# Side-chain swaps in a minibinder against cytidine deaminase

The target was a bacterial cytidine deaminase.

Target sequence: MSDNELIQRAIKMRSQALAPYSNYKVGAAVLTESGRIFGGCNIENSSYSLTICAERVALFKAVSEGETKFKALSVSTNNAGMPCGACRQVIWDICGDIPILIADDNSLIVKTESIKLLPMPFDATKLS

Starting binder sequence: LRELRREHDRFSRSFEREYDYLQRNAKTDEDRRYLKAARNSVRSIGDIISFLESKVRNGELTAEEEREIIAELEEDVRQAQIDKAVLEREILN

A model of the two together, with the target as the first chain:
């Protein structure tokens, strides 16, 4: 329920990442309206176009379990970097506007929203 | 791959040179933390490029694998450039 619990799940999931091609490990967790938490980590493939990011793993697990409404998503990397553009679009398509918690190895660094991550370049009037 | 590295280095150096100025001009702690996350994303892309360069040097990738990874990193650089531009406009306006 707390932001910290969601962040800790993403941190834990990061340790399970399979990233032999980039060596960049990401963990994610999503909290559903029903109160469930689904975790994911990035999983790379030798056909790199089939690589799947941590955020998508978490969301696709939740959706495949019947969840349709979401309250928040956390992402953890070693330096609290921003989600990639493809994942931002998937988060928006599935969840709409929800809180996004960006964390490093240990703690929350940025709390933002999916709307602030998208759509940025298309409508400059929203960028004030 | 060399072209990707050059493009990323140019952007990274520019962002790093401007970073302290943008931090001082940020109006909220949220914007300052956002700016740090954006810089960290640029640094992570650089680390991934370095790892890819090592794999190519060691003959560990096919040409197709290399092209696919490069395409994804090019998208990541483009998104990072957009992120910096959005934050810069927000901070300086």
């Amino acid at each position: 329920m707390s932001d910290n619990e969601l962040i800790q799940r993403a941190i834990k999931m990061r340790s399970q990442a399979l990233a032999p091609y980039s060596n960049y490990k990401v963990g994610a967790a999503v909290l559903t309206e029903s109160g469930r938490i689904f975790g994911g980590c990035n999983i790379e493939n030798s056909s790199y176009s089939l690589t799947i990011c941590a955020e998508r793993v978490a969301l696709f697990k939740a959706v495949s379990e019947g969840e349709t409404k979401f309250k928040a998503l956390s992402v953890s990397t070693n330096n609290a970097g921003m989600p990639c553009g493809a994942c931002r679009q998937v988060i928006w398509d599935i969840c709409g506007d929800i809180p996004i918690l960006i964390a490093d190895d240990n703690s929350l660094i940025v709390k933002t929203e999916s709307i602030k991550l998208l759509p940025m370049p298309f409508d400059a009037t929203k960028l004030s | 791959l060399r072209e990707l590295r050059r493009e990323h280095d140019r952007f990274s150096r520019s962002f790093e040179r401007e970073y302290d100025y943008l931090q001082r001009n940020a109006k909220t702690d949220e914007d300052r933390r956002y700016l740090k996350a954006a810089r960290n994303s640029v640094r992570s892309i650089g680390d991934i490029i370095s790892f890819l360069e090592s794999k190519v040097r060691n003959g560990e990738l096919t040409a197709e694998e290399e092209r696919e990874i490069i395409a994804e990193l090019e998208e990541d650089v483009r998104q990072a450039q957009i992120d910096k531009a959005v934050l810069e406009r927000e901070i300086l306006n």

Every structure and binding effect described here was predicted by computation rather than measured.

## Helix 3 near target Arg88, helix 2 near target Ile109

The first design made the swap Gln79→Trp in the binder's helix 3, where glutamine had rested against target Gly85 and Arg88. Predicted affinity increased, and this design became the incumbent, the best so far and the base for further swaps. Trp79 kept the same partners, while binder Val86 gained contact with target Pro119 and binder Glu68 lost a hydrogen bond to the backbone of target Ser49. A broad indole ring probably covered the glycine and the arginine's long side chain better than glutamine could.

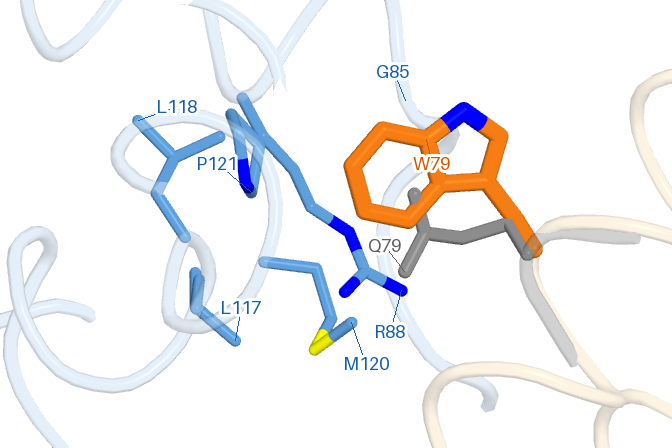
Gln79→Trp, with the old side chain in gray, the new one in orange, and target residues including Gly85 and Arg88 in blue. Throughout, dashed lines are the polar contacts of just the one model drawn; the text goes by what most predictions agree on, which may be fewer bonds.

On helix 2, Arg33→Tyr replaced an arginine that lay against Ile109, in a strand of the target. The swap decreased predicted affinity and was dropped. The binder could not be placed reliably, so the cause was uncertain, though a rigid ring may have been hard to accommodate beside the strand.

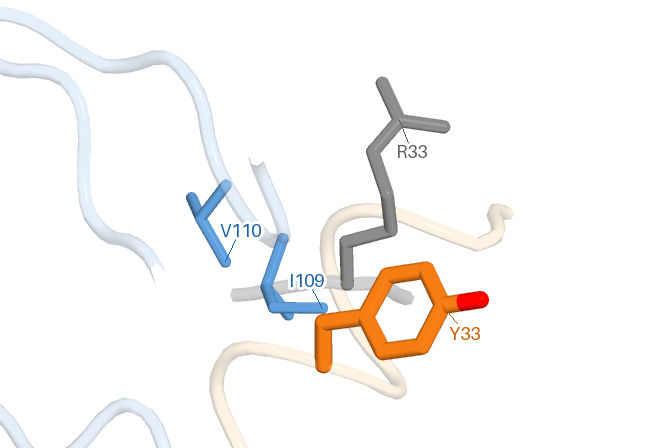
Arg33→Tyr beside target Ile109 and Val110.

Back on helix 3, Val86→Trp enlarged the side chain that touched Pro119 in a target loop. Predicted affinity was about the same, and the incumbent stayed. Tryptophan met the same proline and found no further partner, which suggests that its extra surface went unused.

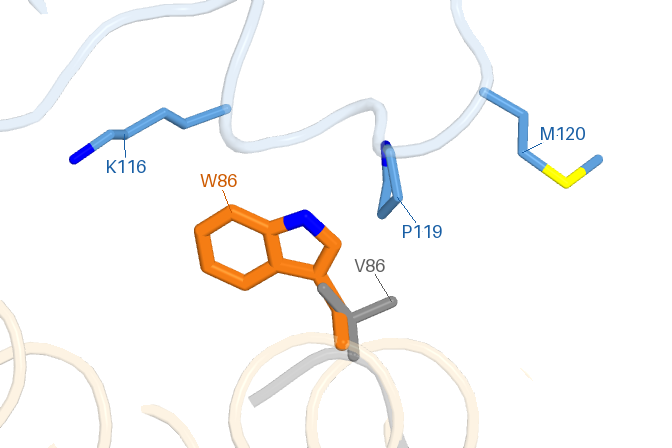
Val86→Trp near target Lys116, Pro119 and Met120.

Val86→Ala shrank that same neighbor of target Pro119. Again predicted affinity hardly moved, and valine was retained. Alanine only grazed the proline, so this contact probably contributed little.

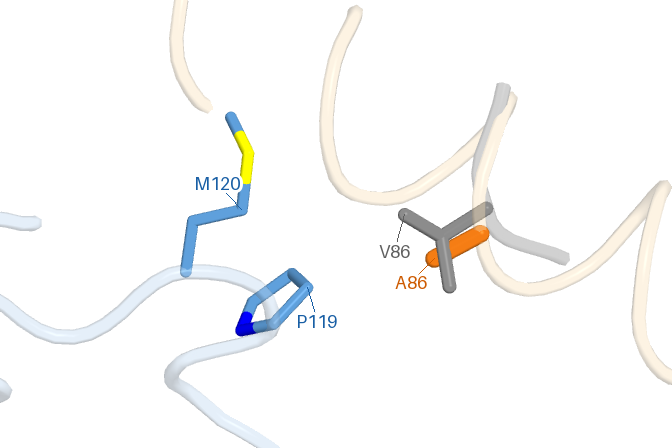
Val86→Ala near target Pro119 and Met120.

## Around target Met82 and Arg88

The next design carried Ala37→Tyr, at a helix 2 position whose methyl group sat against target Met82. Predicted affinity decreased sharply, so alanine stayed. No dependable model of the complex emerged. A plausible reading is that the helix passed too close to the target here to leave room for an aromatic ring.

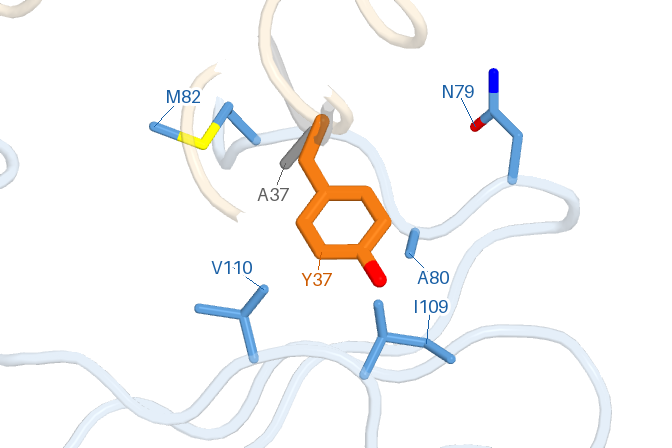
Ala37→Tyr among target Asn79, Ala80, Met82 and Val110.

Tyr34→Thr and Trp79→Gln came together. In the incumbent, Tyr34 on helix 2 touched target Met82 and Thr112, and Trp79 covered target Gly85 and Arg88. The pair decreased predicted affinity and was discarded, with its binding geometry unresolved. Undoing the earlier tryptophan swap presumably cost something, but the effect of the shorter side chain at position 34 could not be separated out.

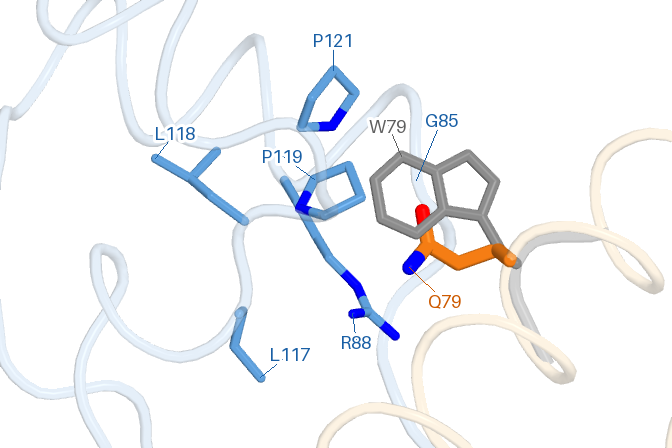
Trp79→Gln near target Gly85, Arg88 and Leu117.

Another design combined Asp83→Gln and Val86→Met on helix 3. The aspartate had formed a salt bridge with target Arg88, and the valine had touched target Pro119. A large decrease in predicted affinity left the incumbent in place. The new contacts could not be established. Because position 86 had tolerated both larger and smaller residues, losing the negative charge opposite the arginine was the likelier cause, although that swap was not tested alone.

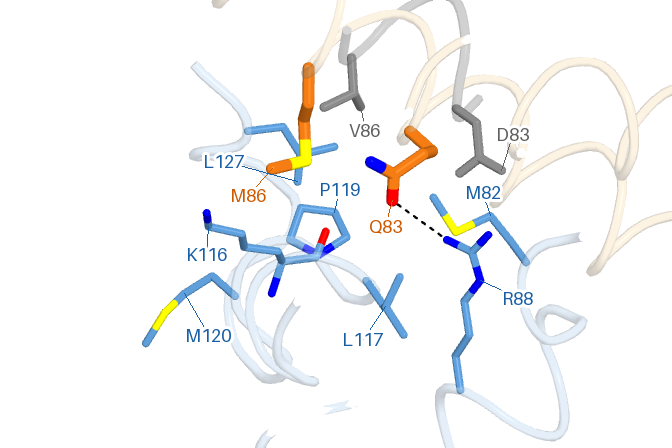
Asp83→Gln and Val86→Met, with target Met82, Arg88 and Pro119 among the residues drawn.

## Along the face of helix 2

Ile48→Arg put a charged side chain where the binder's isoleucine had leaned on target loop residues Ser22 and Tyr24. Predicted affinity held roughly steady, and the swap was not adopted. Arginine kept the tyrosine contact but not the serine one. Elsewhere, binder Glu68 regained its hydrogen bond to the backbone of target Ser49, and binder Glu72 formed one with target Tyr48. These gains and losses may have balanced.

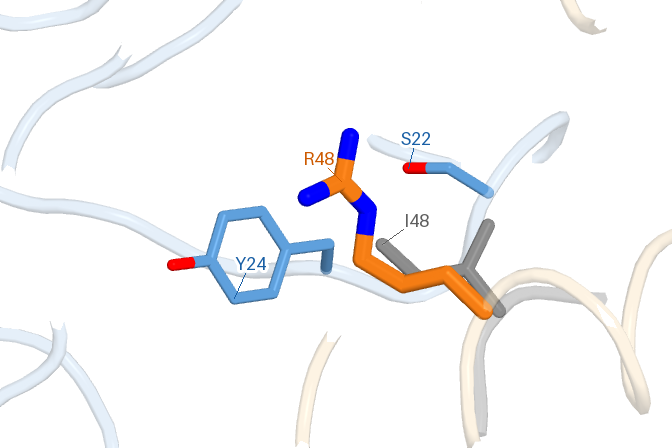
Ile48→Arg beside target Ser22 and Tyr24.

With Tyr34→Met, a flexible side chain replaced the binder ring that had met target Met82 and Thr112. Predicted affinity increased greatly, making this the new incumbent. Met34 kept both partners and also reached target Val110. Nearby, binder Glu30 gained a hydrogen bond to target Thr112, and binder Arg33 settled against target Val110. Methionine probably molded itself to this largely nonpolar patch better than a rigid tyrosine did, letting the helix sit more snugly.

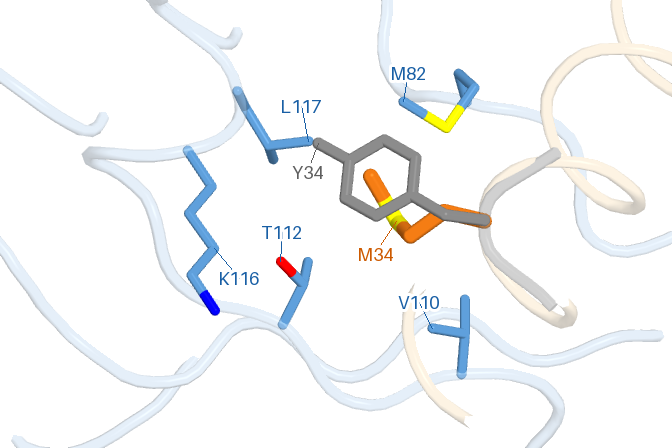
Tyr34→Met facing target Met82, Val110 and Thr112.

## The target's Tyr21, Tyr24 and Tyr48

Ile69→Thr and Glu75→Arg were paired on helix 3. The isoleucine had contacted target Tyr21 and Tyr48, whereas the glutamate had no lasting target partner. This design showed a steep decrease in predicted affinity and was set aside. Thr69 touched only target Tyr48, and Arg75 found no steady contact. Binder Lys55 gained a hydrogen bond to the backbone of target Pro20, and binder Glu65 met target Ser46, evidently without compensating. Lost nonpolar packing against the tyrosines was a likely cause, but the charge reversal could also have mattered.

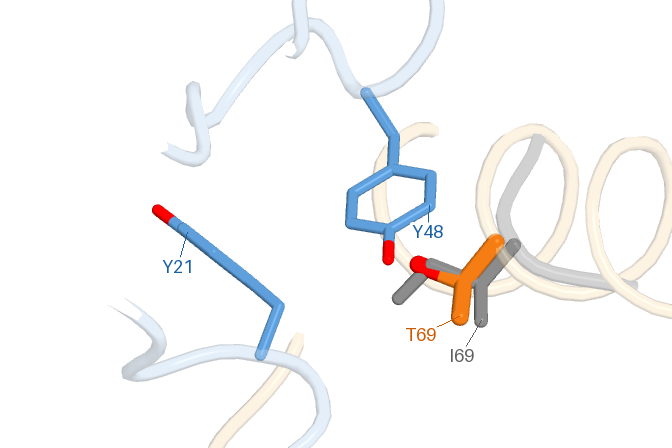
Ile69→Thr next to target Tyr21 and Tyr48.

The following design joined Ser44→Asn on helix 2 with Glu72→Lys on helix 3. The serine had touched target Tyr24 and hydrogen-bonded to target Asn79, while the glutamate had lain against target Tyr48. Predicted affinity increased, and both swaps entered the incumbent. Asn44 preserved the serine's contacts and added a hydrogen bond to target Tyr24, and Lys72 stayed against target Tyr48. The backbone of binder Asn40 lost its hydrogen bond to target Asn79. The longer reach of the asparagine amide may have helped, as may the changed charge at position 72, since neither swap was isolated.

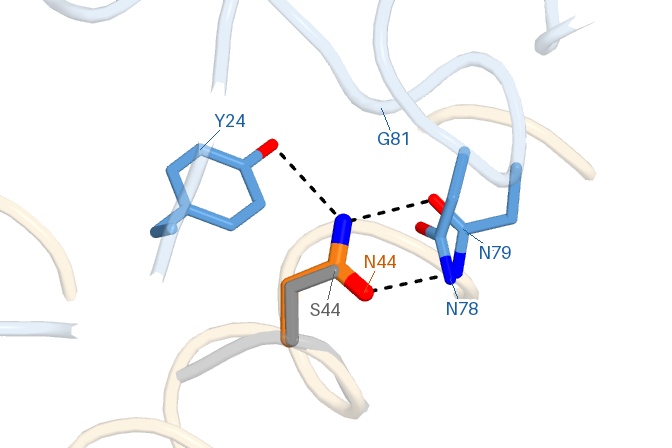
Ser44→Asn near target Tyr24 and Asn79.

Phe51→Leu and Asp83→Leu altered separate patches. The phenylalanine, on helix 2, had spread across target Tyr21, Ser22 and Asn23, and the aspartate had paired with target Arg88. Together the swaps decreased predicted affinity by a wide margin, and neither was kept. Leu51 no longer reached target Tyr21. Leu83 touched target Met82 but could not form the salt bridge, and binder Trp79 also lost contact with target Arg88. Either the missing aromatic contact or the disruption around the arginine could have been responsible, and perhaps both were.

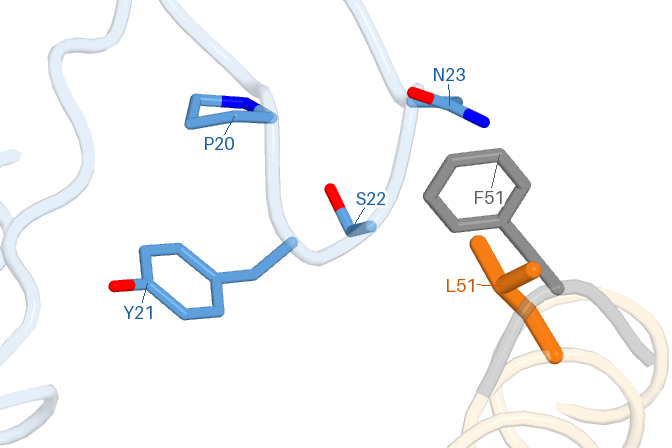
Phe51→Leu along target Pro20, Tyr21, Ser22 and Asn23.

## Helix 2 against the target's strands and loops

Arg33→Gly removed the binder side chain that by then rested on target Val110. The result was an increase in predicted affinity and a new incumbent. Glycine itself only brushed target Ile109 and Val110, but binder Glu30 now fitted against target Thr112 and Lys116, and binder Glu68 gained a hydrogen bond to target Ser47. Glycine usually destabilizes a helix, yet here the absence of a side chain may have allowed a closer approach to the strand.

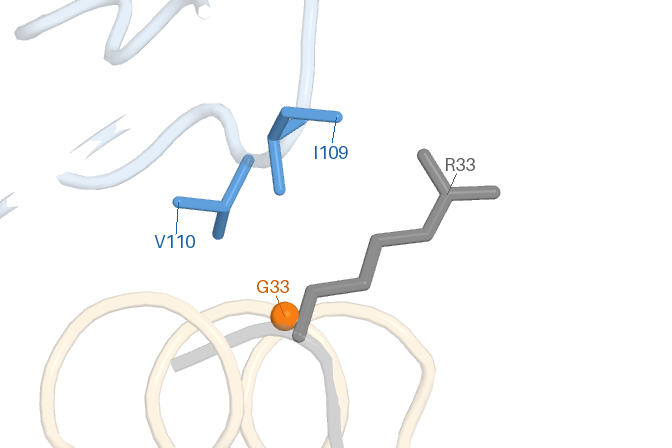
Arg33→Gly opposite target Ile109 and Val110.

Gly33→Ala then added a methyl group where glycine had made only glancing contact with target Ile109 and Val110. Predicted affinity decreased, so glycine remained. Alanine touched target Val110, but binder Glu30 lost its packing against target Thr112. Even this small side chain seemed to act as a spacer, gaining a contact of its own at a neighbor's expense.

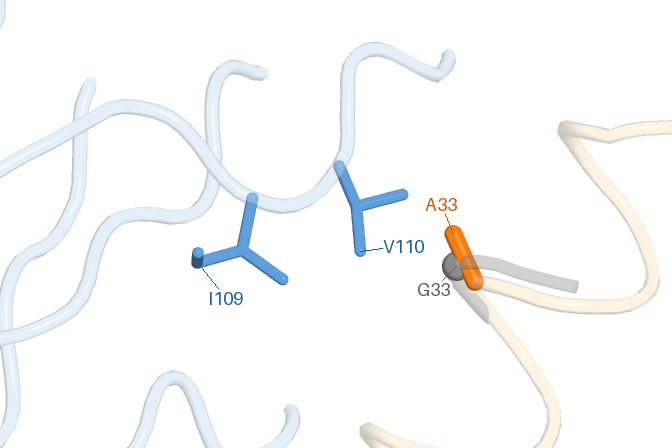
Gly33→Ala opposite target Ile109 and Val110.

Ile48→Arg was tried in the updated incumbent, whose isoleucine still lay against target Ser22 and Tyr24. The swap left predicted affinity essentially unchanged and was not carried forward. As before, arginine contacted just the tyrosine. Its hydrocarbon stem could probably stand in for isoleucine there, with no evident benefit from the charge.

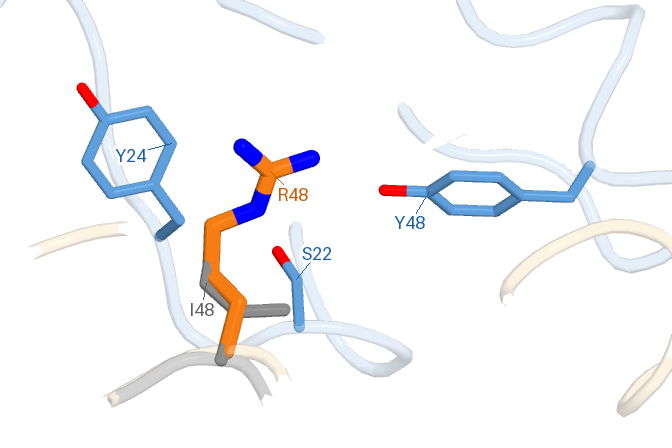
Ile48→Arg with target Ser22, Tyr24 and Tyr48.

Glu30→Gln neutralized a binder residue that had fitted against target Thr112 and Lys116, hydrogen-bonding to the former and making a salt bridge with the latter. There was no appreciable change in predicted affinity, and the incumbent kept its glutamate. Glutamine exchanged those contacts for a hydrogen bond to the backbone of target Lys111. The new bond may have compensated, or the salt bridge may have been worth little, as is common for charge pairs exposed to water.

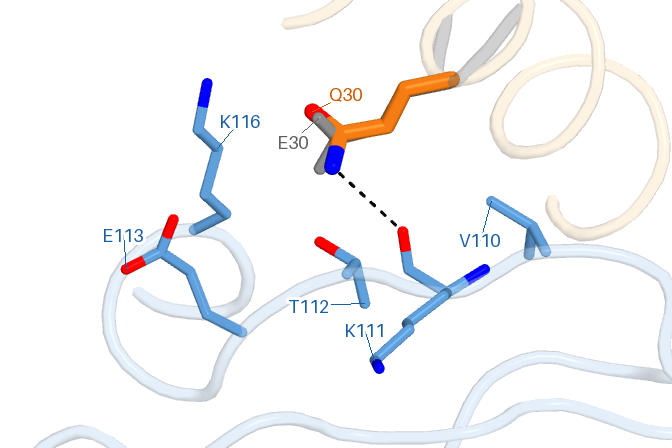
Glu30→Gln near target Lys111, Thr112 and Lys116.

Ala37→Trp and Lys55→Trp were made together on helix 2. The alanine had sat against target Met82, while the lysine had scarcely reached target Pro20 and Tyr21. Predicted affinity decreased markedly, and both swaps were rejected. No trustworthy arrangement of the complex was obtained. Crowding at position 37 would agree with the earlier tyrosine result, though a contribution from Trp55 could not be excluded.

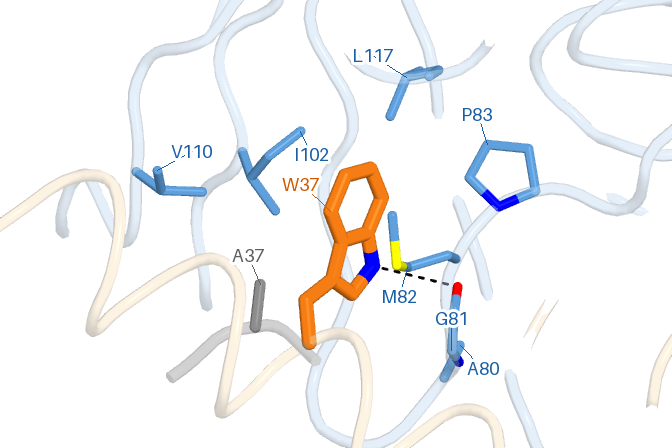
Ala37→Trp among target Met82, Ile102, Val110 and Leu117.

## The interface as a whole

The best design overall carried Arg33→Gly, Tyr34→Met, Ser44→Asn, Glu72→Lys and Gln79→Trp. Its predicted affinity was greatly increased over that of the starting binder, and its interface was modelled with confidence.

Final binder sequence: LRELRREHDRFSRSFEREYDYLQRNAKTDEDRGMLKAARNSVRNIGDIISFLESKVRNGELTAEEEREIIAKLEEDVRWAQIDKAVLEREILN

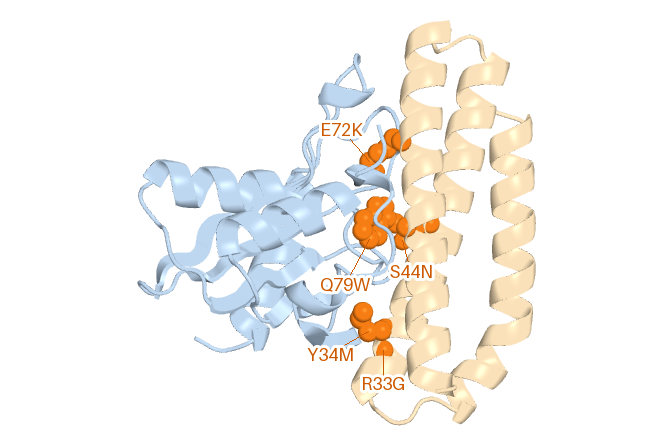
The final complex, with the target in pale blue, the binder in pale orange, and side chains that differ from the start as orange spheres.

Along the binder's helix 2, the predictions favored a close fit to the target's strands and Met82. That meant glycine at position 33, a flexible nonpolar methionine at 34, and a small alanine at 37. On helix 3 they favored tryptophan at 79, over target Gly85 and Arg88, together with an aspartate at 83 to pair with that arginine. Both designs that removed the aspartate fared much worse, although each included another swap.

Around the target's tyrosines, the preferred binder had an aromatic Phe51 and a nonpolar Ile69, with a hydrogen-bonding Asn44 accompanied by Lys72. All of these preferences rested on paired swaps and were therefore less certain. Binder positions 30, 48 and 86 tolerated the single swaps tried there, showing that a visible contact need not be an important one.

The predictions argued against adding a side chain at binder position 33 or an aromatic ring at 37 and, more tentatively, against neutralizing 83 or trimming 51 or 69. Extra bulk paid off at 79, where the target seemed to offer a surface to cover, while beside its strands the better choice was to leave room.